# Shaping an antibody interface against a DUF4031 domain-containing protein

The starting design is an antibody Fv modelled against a DUF4031 domain-containing protein.

Target sequence: MTVYIDPPTWPGHGRMWSHLVSDVSFEELHAFAARIGCPPRAFERDHYDVPEAHYADAVRAGAKEVGSKEIVRRITAAGLRRPKGRPAPSLPASTAPSASV

Starting design: VH: EVQLQESGPSLVKPSQTLSLTCSVTGDSITSNGWSWIRKFPGNKLEYMGYINQNGATIYHPSLKSRISITRDTSKNQHYLQLSSVTTEDTATYYCANNKLDYWGEGTLVTVSA VL: DIVLTQSPATLSVTPGDSVSLSCRASQSVDNSLHWYQQKSHESPRLLIKYASERASGIPSRFSGSGSGTDFTLSINSVETEDFGMYFCQQDYTYPVTFGGGTKLEIK

In silico complex, binder last:
């Protein structure tokens, strides 16, 4: 049972975003996201996009703060990575489809 | 192009279960999450709940005891069940993707004795 | 639940007029406020996402502005196909909620 979040440094839709993931299951991720009020629009294949304003709520609810490379490493090792058919190499973090995607 | 079509009975009696089907064409239902929304007489819209890409469901708190959203991936369909209906459940019911940019045509369900 | 209050309830205009529709949230929704158009006997159509971003295929006469609690949908030079219902929708905090709508009708 471990949910992770990276710093809210990802620009999109005029604000900054984090990525919320689970290294256990999508079921854990969706349950956690519901507890902190993430909308269904925020789910993108393998993560939730969390706006900066809700970052502290996610941490308070138990998400572990990690770097964006750690996000990718953990969900890849867990077999939960669902890339959109592009390598994620062109963004500041490789798993980070922006909230605008 | 993804297309959604609601189907089911247009008339349901009070205390029965309202059951609707959303048929999806042009993509697999496991590629998206899917929402149910209803529009009451008087143009009030209510987001009822959704099923995500992995089959987990999240419901509007006011409907939580009466609502079920399920899917059958082999038929490429997802379903709404709303139990113990009253005349206040009379509405046009829509299925949509979770981003709410693809909507079905909607189906009017009237709850009447 | 976040309540979205739209005003006016009805707006009567002549084609060519420019109009603004208001949506006010009971608490901040940041910019997670989206606008839909629904014409008679049609499904809702996404117009604006995240307060100000036009959805694909939406004419430039539609624009959105605002953040926090006060939002505006603007239609510059209303065309005859624009008449119908307009709804705002927030998904900043679950549950997802919609406004009560503004009817745009021909004067």
């Amino acid at each position: 049972m471990t949910v992770y979040i990276d710093p809210p440094t990802w620009p999109g839709h005029g604000r900054m975003w984090s990525h919320l993931v689970s290294d256990v299951s999508f079921e854990e991720l969706h349950a956690f996201a519901a507890r902190i009020g993430c909308p269904p629009r925020a789910f993108e294949r393998d993560h939730y996009d969390v706006p900066e304003a809700h970052y502290a709520d996610a941490v308070r609810a138990g998400a572990k703060e990690v770097g964006s490379k750690e996000i990718v490493r953990r969900i890849t090792a867990a077999g939960l990575r669902r890339p959109k058919g592009r390598p994620a190499p062109s963004l500041p973090a490789s798993t980070a489809p922006s909230a605008s995607v | 192009e993804v297309q959604l079509q609601e189907s089911g009975p247009s008339l349901v009696k009070p205390s029965q279960t309202l059951s609707l089907t959303c048929s999806v064409t042009g993509d697999s239902i496991t590629s998206n999450g899917w929402s149910w929304i209803r529009k009451f007489p008087g143009n009030k819209l209510e987001y009822m709940g959704y099923i995500n890409q992995n089959g987990a469901t999240i419901y509007h708190p006011s409907l939580k005891s009466r609502i079920s959203i399920t899917r059958d991936t082999s038929k490429n369909q997802h379903y709404l069940q709303l139990s113990s209906v009253t005349t206040e459940d009379t509405a046009t019911y829509y299925c949509a993707n979770n981003k709410l940019d693809y909507w079905g045509e909607g189906t009017l369900v009237t709850v009447s004795a | 639940d976040i309540v979205l209050t739209q005003s006016p309830a009805t707006l009567s205009v002549t084609p060519g007029d420019s109009v603004s529709l208001s949506c006010r949230a009971s608490q901040s929704v940041d910019n997670s406020l989206h606008w839909y158009q629904q014409k008679s006997h049609e499904s809702p159509r996404l117009l604006i996402k995240y307060a100000s971003e036009r959805a694909s295929g939406i004419p430039s006469r539609f624009s959105g502005s605002g953040s926090g609690t006060d939002f505006t949908l603007s239609i510059n030079s209303v065309e005859t196909e624009d008449f119908g219902m307009y709804f705002c929708q927030q998904d900043y905090t679950y549950p997802v909620t919609f406004g009560g709508g503004t009817k745009l009708e021909i004067k």

All structures and binding effects described here are computed, not measured. Numbering runs sequentially along each chain instead of following an antibody scheme.

Heavy-chain CDR-H2 lies against target F26, H30, P40 and F43, while heavy-chain K99 in CDR-H3 forms a salt bridge with target E44. Light-chain CDR-L1 and CDR-L2 meet target H13 and R15. Several light-chain side chains surround target R41, among them D91 in CDR-L3, which pairs with its charge. Each mutant is made from, and compared with, the best design so far, called the reference.

## 1. Heavy-chain Q53->I and light-chain N31->E

Heavy-chain Q53 rests on target F43. Light-chain N31 hydrogen-bonds to target R15 and the backbone of H13. Together the replacements impair predicted binding and are not kept. The mutant cannot be placed reliably on the target, so contacts offer no explanation.

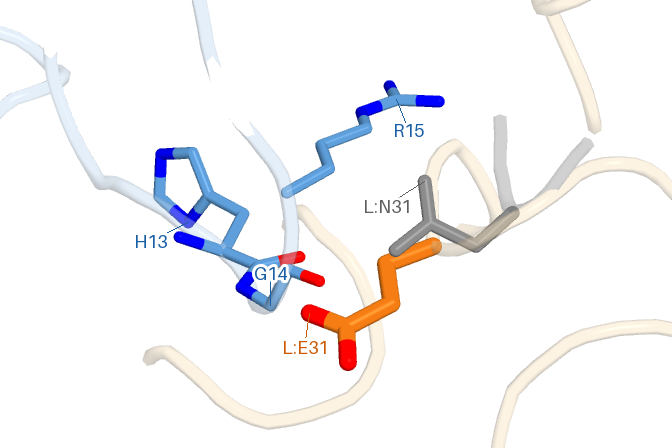
Light-chain N31->E near target H13 and R15, with the old side chain gray, the new one orange and target residues blue. Dashes in these pictures mark polar contacts in a single prediction; the text counts only contacts that most of the models share.

## 2. Heavy-chain N54->D

Heavy-chain N54, in CDR-H2, touches target F26 and hydrogen-bonds to H30. The model says N54->D strengthens the interface, and this mutant becomes the reference.

Aspartate keeps both contacts and also packs against target H30. A carboxylate of the same size as the amide may be a better partner for the histidine. Elsewhere, heavy-chain Y47 and light-chain Y94 reach target P40, and Y94 gains a backbone hydrogen bond with target G37, while heavy-chain I58 leaves target A34.

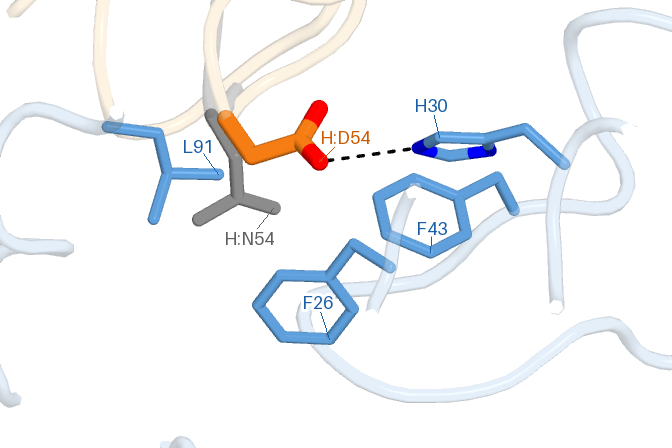
Heavy-chain N54->D near target F26, H30 and F43, with the old binder laid onto the new pose.

## 3. Light-chain S32->E

Light-chain S32, in CDR-L1, hydrogen-bonds to target R15. In the S32->E mutant, predicted recognition is poorer than in the reference. Glutamate loses that bond and only grazes target W17, P39 and P51. Its charge suits arginine, but it is probably too long to engage R15 from here.

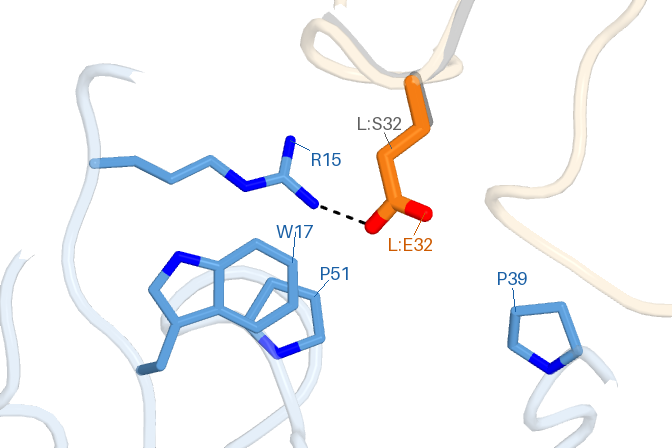
Light-chain S32->E among target R15, W17, P39 and P51.

## 4. Light-chain D30->L

Light-chain D30, also in CDR-L1, lies against target R15 and forms a salt bridge with it. The replacement impairs predicted binding. Leucine still touches the arginine but cannot pair with its charge, which suggests that packing alone is not enough.

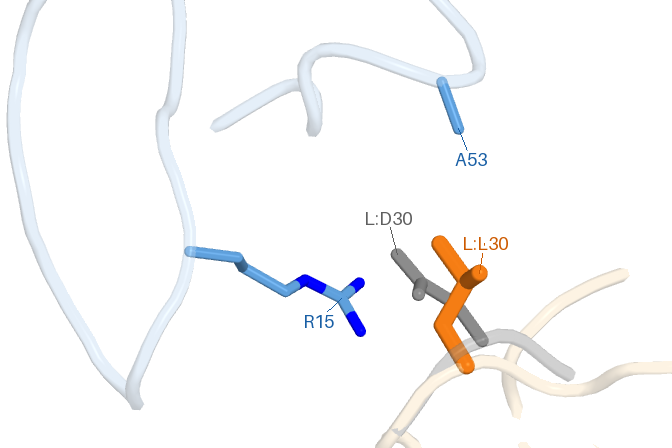
Light-chain D30->L beside target R15 and A53.

## 5. Heavy-chain A56->S and light-chain E53->Q

Heavy-chain A56 touches target H30. Light-chain E53, in CDR-L2, rests on target H13 and hydrogen-bonds to it. The model says this pair greatly weakens the interface.

Serine makes a hydrogen bond to target H30, whereas glutamine hardly reaches target H13. The lost interaction may outweigh the new one, although neither replacement is tested alone.

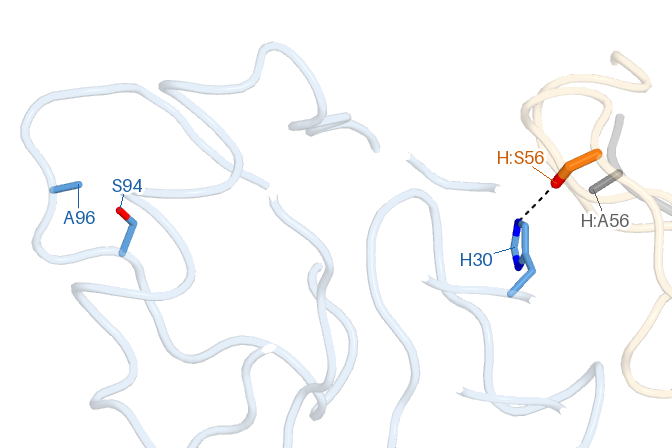
Heavy-chain A56->S near target H30, S94 and A96.

## 6. Heavy-chain Y50->R and light-chain N31->G

Heavy-chain Y50 lies against target P40, and light-chain N31 links target H13 and R15. In this mutant, predicted recognition is far poorer than in the reference, and no dependable pose emerges. Aromatic rings pack well on proline, so exchanging one for a positive charge may be costly, as may the flexibility that glycine adds to CDR-L1.

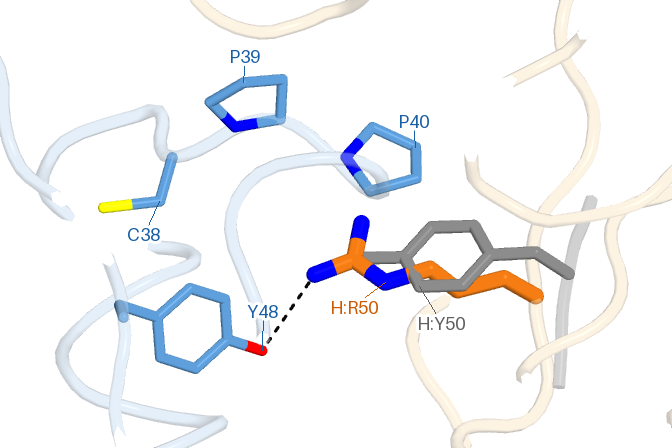
Heavy-chain Y50->R near target P39, P40 and Y48.

## 7. Heavy-chain I58->M and light-chain Y50->N

Heavy-chain I58 has no consistent target contact in the reference, while light-chain Y50 packs against target H13 and W17. The pair severely impairs predicted binding, and the mutant's placement is uncertain. Losing the broad tyrosine ring is a plausible cause, but methionine may contribute.

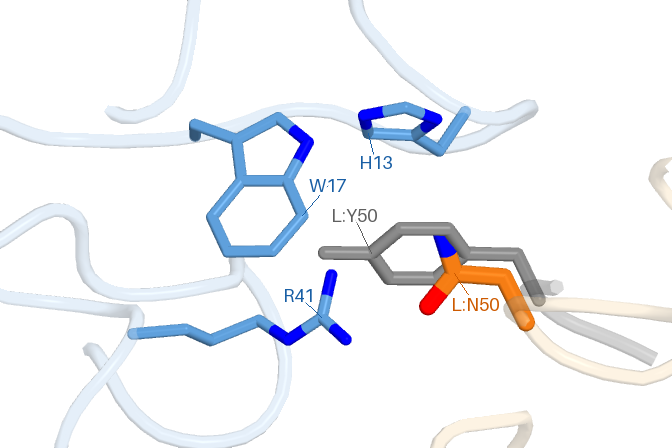
Light-chain Y50->N near target H13, W17 and R41, with the mutant laid onto the earlier design's pose.

## 8. Light-chain D30->Q

Light-chain D30 still forms its salt bridge with target R15. The model says D30->Q weakens the interface. In a shifted pose, glutamine touches the arginine and hydrogen-bonds to it. Since both a nonpolar and a neutral polar side chain fall short, the negative charge probably matters here.

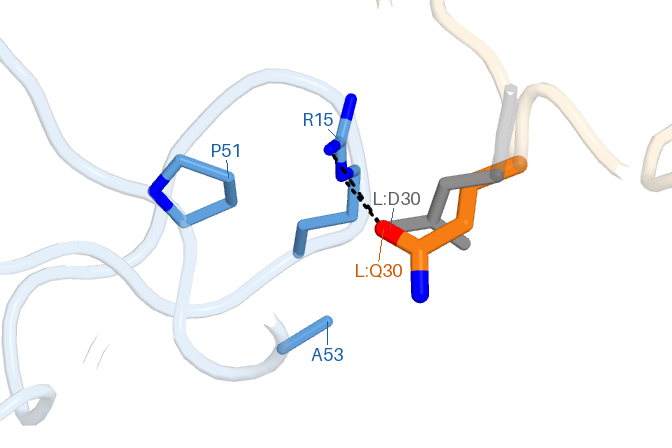
Light-chain D30->Q near target R15, P51 and A53.

## 9. Light-chain S32->D and Y92->F

Light-chain S32 hydrogen-bonds to target R15, and light-chain Y92, in CDR-L3, rests on target H54. In the double mutant, predicted recognition improves over the reference, and both replacements are carried forward.

Aspartate forms a salt bridge with target R15, which the longer glutamate did not. Phenylalanine packs against target A53 and H54 and hydrogen-bonds to H54 through its backbone. The pose shifts, pairing heavy-chain D54 with target R82 but costing some CDR-L3 contacts with target G37 and P40. Charge pairing, nonpolar packing or both could explain the gain.

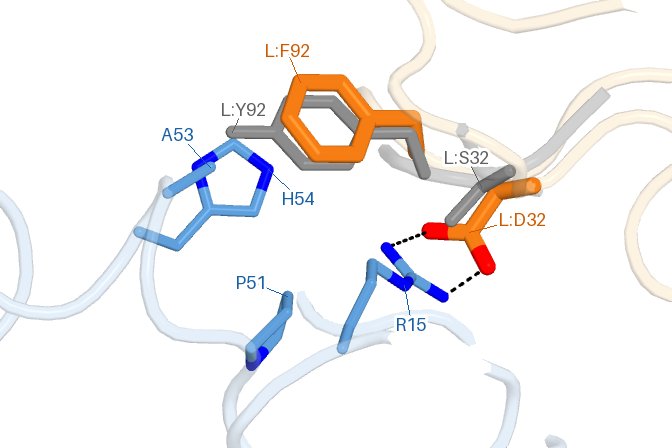
Light-chain Y92->F and S32->D near target R15, A53 and H54.

## 10. Light-chain T93->I

Light-chain T93, in CDR-L3, only brushes target H54. The replacement improves predicted binding, and this mutant becomes the reference.

Isoleucine settles against target G37, where the absence of a side chain may leave room for a nonpolar group to approach the backbone. As the pose adjusts, light-chain Y94 regains its backbone bond to target G37 and its contact with P40, and light-chain D91 packs against target R41. These gains apparently outweigh the loss of heavy-chain contacts with target R82 and A34.

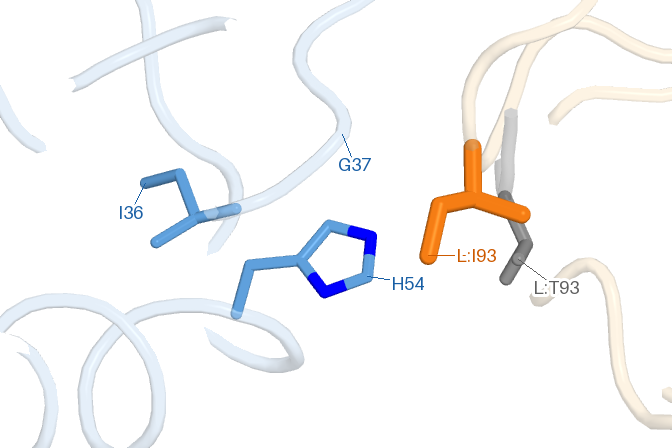
Light-chain T93->I near target I36, G37 and H54.

## 11. Heavy-chain D54->Y and light-chain D32->E

Heavy-chain D54 hydrogen-bonds to target H30, and light-chain D32 pairs with target R15. The model says these replacements greatly weaken the interface, and it finds no reliable pose. Both enlarge a short acidic side chain. Poor fit is a reasonable guess, consistent with mutant 3, but the two effects cannot be separated.

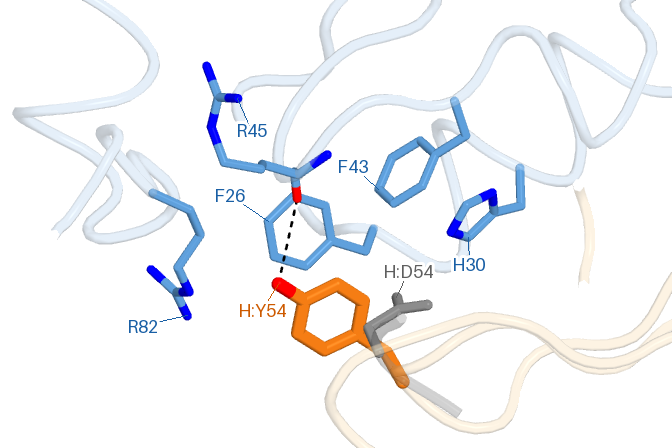
Heavy-chain D54->Y near target F26, H30, F43 and R82.

## 12. Light-chain Y50->T and F92->N

Light-chain Y50 lies against target H13, and light-chain F92 covers target A53 and H54. In this mutant, predicted recognition is poorer than in the reference.

Threonine makes no lasting contact, and asparagine offers only a hydrogen bond to target H54. The pose moves, and heavy-chain K99 loses its salt bridge with target E44. The small polar side chains probably cannot replace the packing surface of the rings.

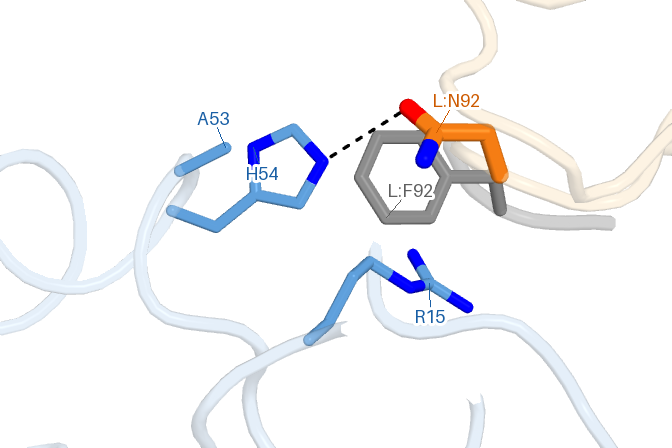
Light-chain F92->N near target R15, A53 and H54.

## 13. Heavy-chain Q53->M and light-chain F92->L

Heavy-chain Q53 touches target F43, and light-chain F92 touches target A53 and H54. The pair severely impairs predicted binding.

Methionine reaches target F43 and R82, while leucine keeps only target H54. In the altered pose, heavy-chain D54 leaves target H30 and light-chain I93 leaves target G37. Disturbing these neighbors may cost more than the new contacts provide.

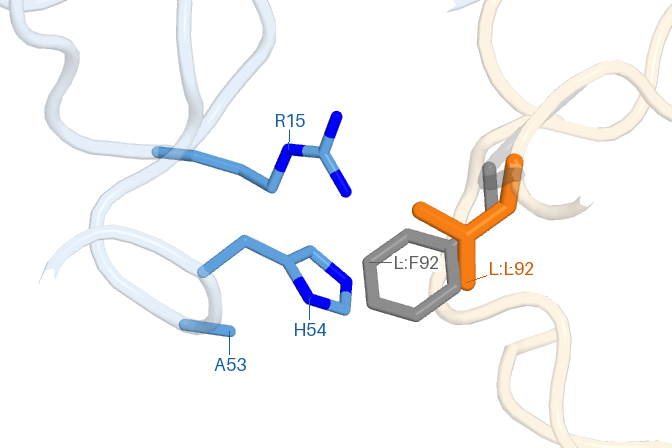
Light-chain F92->L beside target R15, A53 and H54.

## 14. Light-chain P95->S

Light-chain P95 sits in CDR-L3 without consistently touching the target. The model says P95->S weakens the interface.

Serine also makes no regular contact, but the pose changes. Light-chain Y94 trades target P40 for R35 and I36, and light-chain F92 loses target A53 and its backbone bond to H54. Proline restricts the backbone and probably holds these neighbors in position.

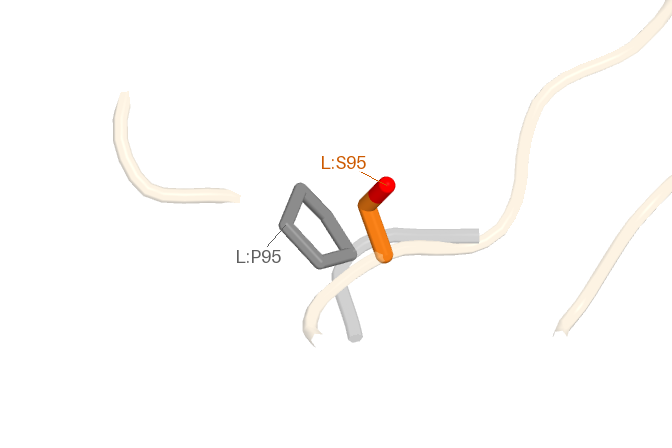
Light-chain P95->S, with no target residue close enough to be drawn.

## 15. Light-chain N31->S

Light-chain N31 lies against target R15 and hydrogen-bonds to both R15 and the H13 backbone. In the N31->S mutant, predicted recognition is about equal to that of the reference, which stays unchanged. Serine keeps only the bond to target R15 in a shifted pose, suggesting that asparagine's other contacts are dispensable.

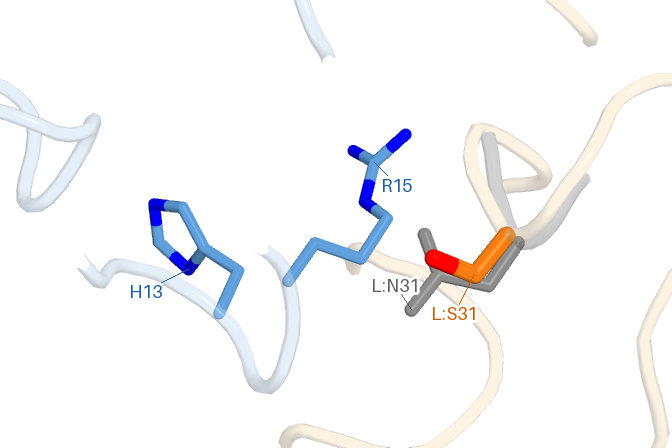
Light-chain N31->S beside target H13 and R15.

## 16. Light-chain E53->D

Light-chain E53 touches and hydrogen-bonds to target H13. The replacement impairs predicted binding. Aspartate keeps the charge but scarcely reaches the histidine, and the pose shifts. Glutamine also lost this bond in mutant 5, so the contact seems to need both length and charge.

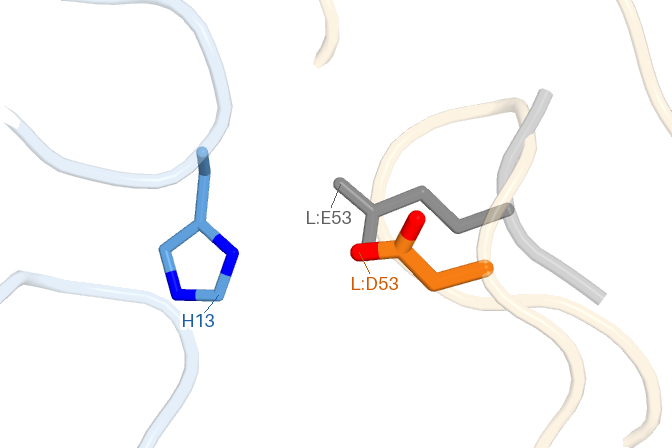
Light-chain E53->D beside target H13.

## 17. Heavy-chain Q53->F

Heavy-chain Q53, in CDR-H2, rests on target F43. The model says Q53->F greatly weakens the interface.

Phenylalanine touches target F26, F43 and R82, while heavy-chain D54 stops packing against target H30. These contacts do not readily explain so large a loss. Still, all the mutants with a hydrophobic replacement here fare worse, which hints that the site prefers a polar residue.

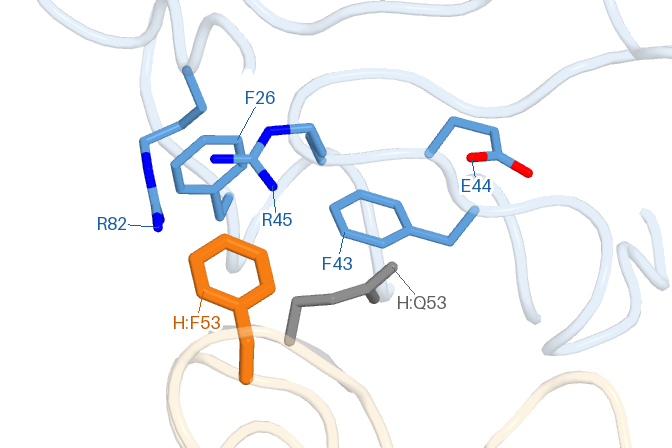
Heavy-chain Q53->F near target F26, F43 and R82.

## The resulting design

The best design is mutant 10, which combines heavy-chain N54->D with light-chain S32->D, Y92->F and T93->I. Its predicted binding is far better than that of the starting design, and its interface is modelled with confidence.

Final design: VH: EVQLQESGPSLVKPSQTLSLTCSVTGDSITSNGWSWIRKFPGNKLEYMGYINQDGATIYHPSLKSRISITRDTSKNQHYLQLSSVTTEDTATYYCANNKLDYWGEGTLVTVSA VL: DIVLTQSPATLSVTPGDSVSLSCRASQSVDNDLHWYQQKSHESPRLLIKYASERASGIPSRFSGSGSGTDFTLSINSVETEDFGMYFCQQDFIYPVTFGGGTKLEIK

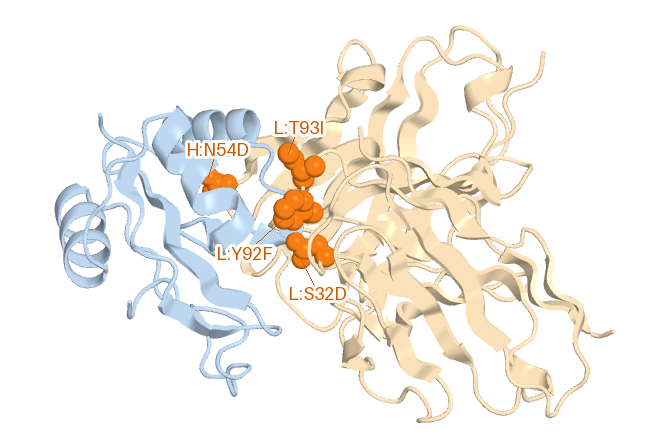
The whole final complex, with the target pale blue, the binder pale orange and side chains that differ from the start as orange spheres.

## What the target wants from a binder

The predictions favor acidic side chains of matching length: aspartate at light-chain 30 and 32 for target R15, aspartate at heavy-chain 54 for target H30, and the longer glutamate at light-chain 53 for target H13. Light-chain 31 accepts either asparagine or serine. Light-chain D91 and heavy-chain K99 and D27 add salt bridges to target R41, E44 and R86, respectively, though no mutant tests them.

The predictions also favor nonpolar packing from CDR-L3, with light-chain F92 on target A53 and H54, light-chain I93 on target G37, and light-chain P95 probably shaping the loop. The tyrosines at heavy-chain 50 and light-chain 50, facing target P40 and H13, appear worth keeping. As with light-chain D32 and F92, however, the evidence for them comes from paired replacements.

The changes to avoid, on these predictions, are neutralizing or resizing the tested acids, shrinking the aromatic contacts, removing the CDR-L3 proline, and putting hydrophobic bulk at heavy-chain 53, even when it adds contacts.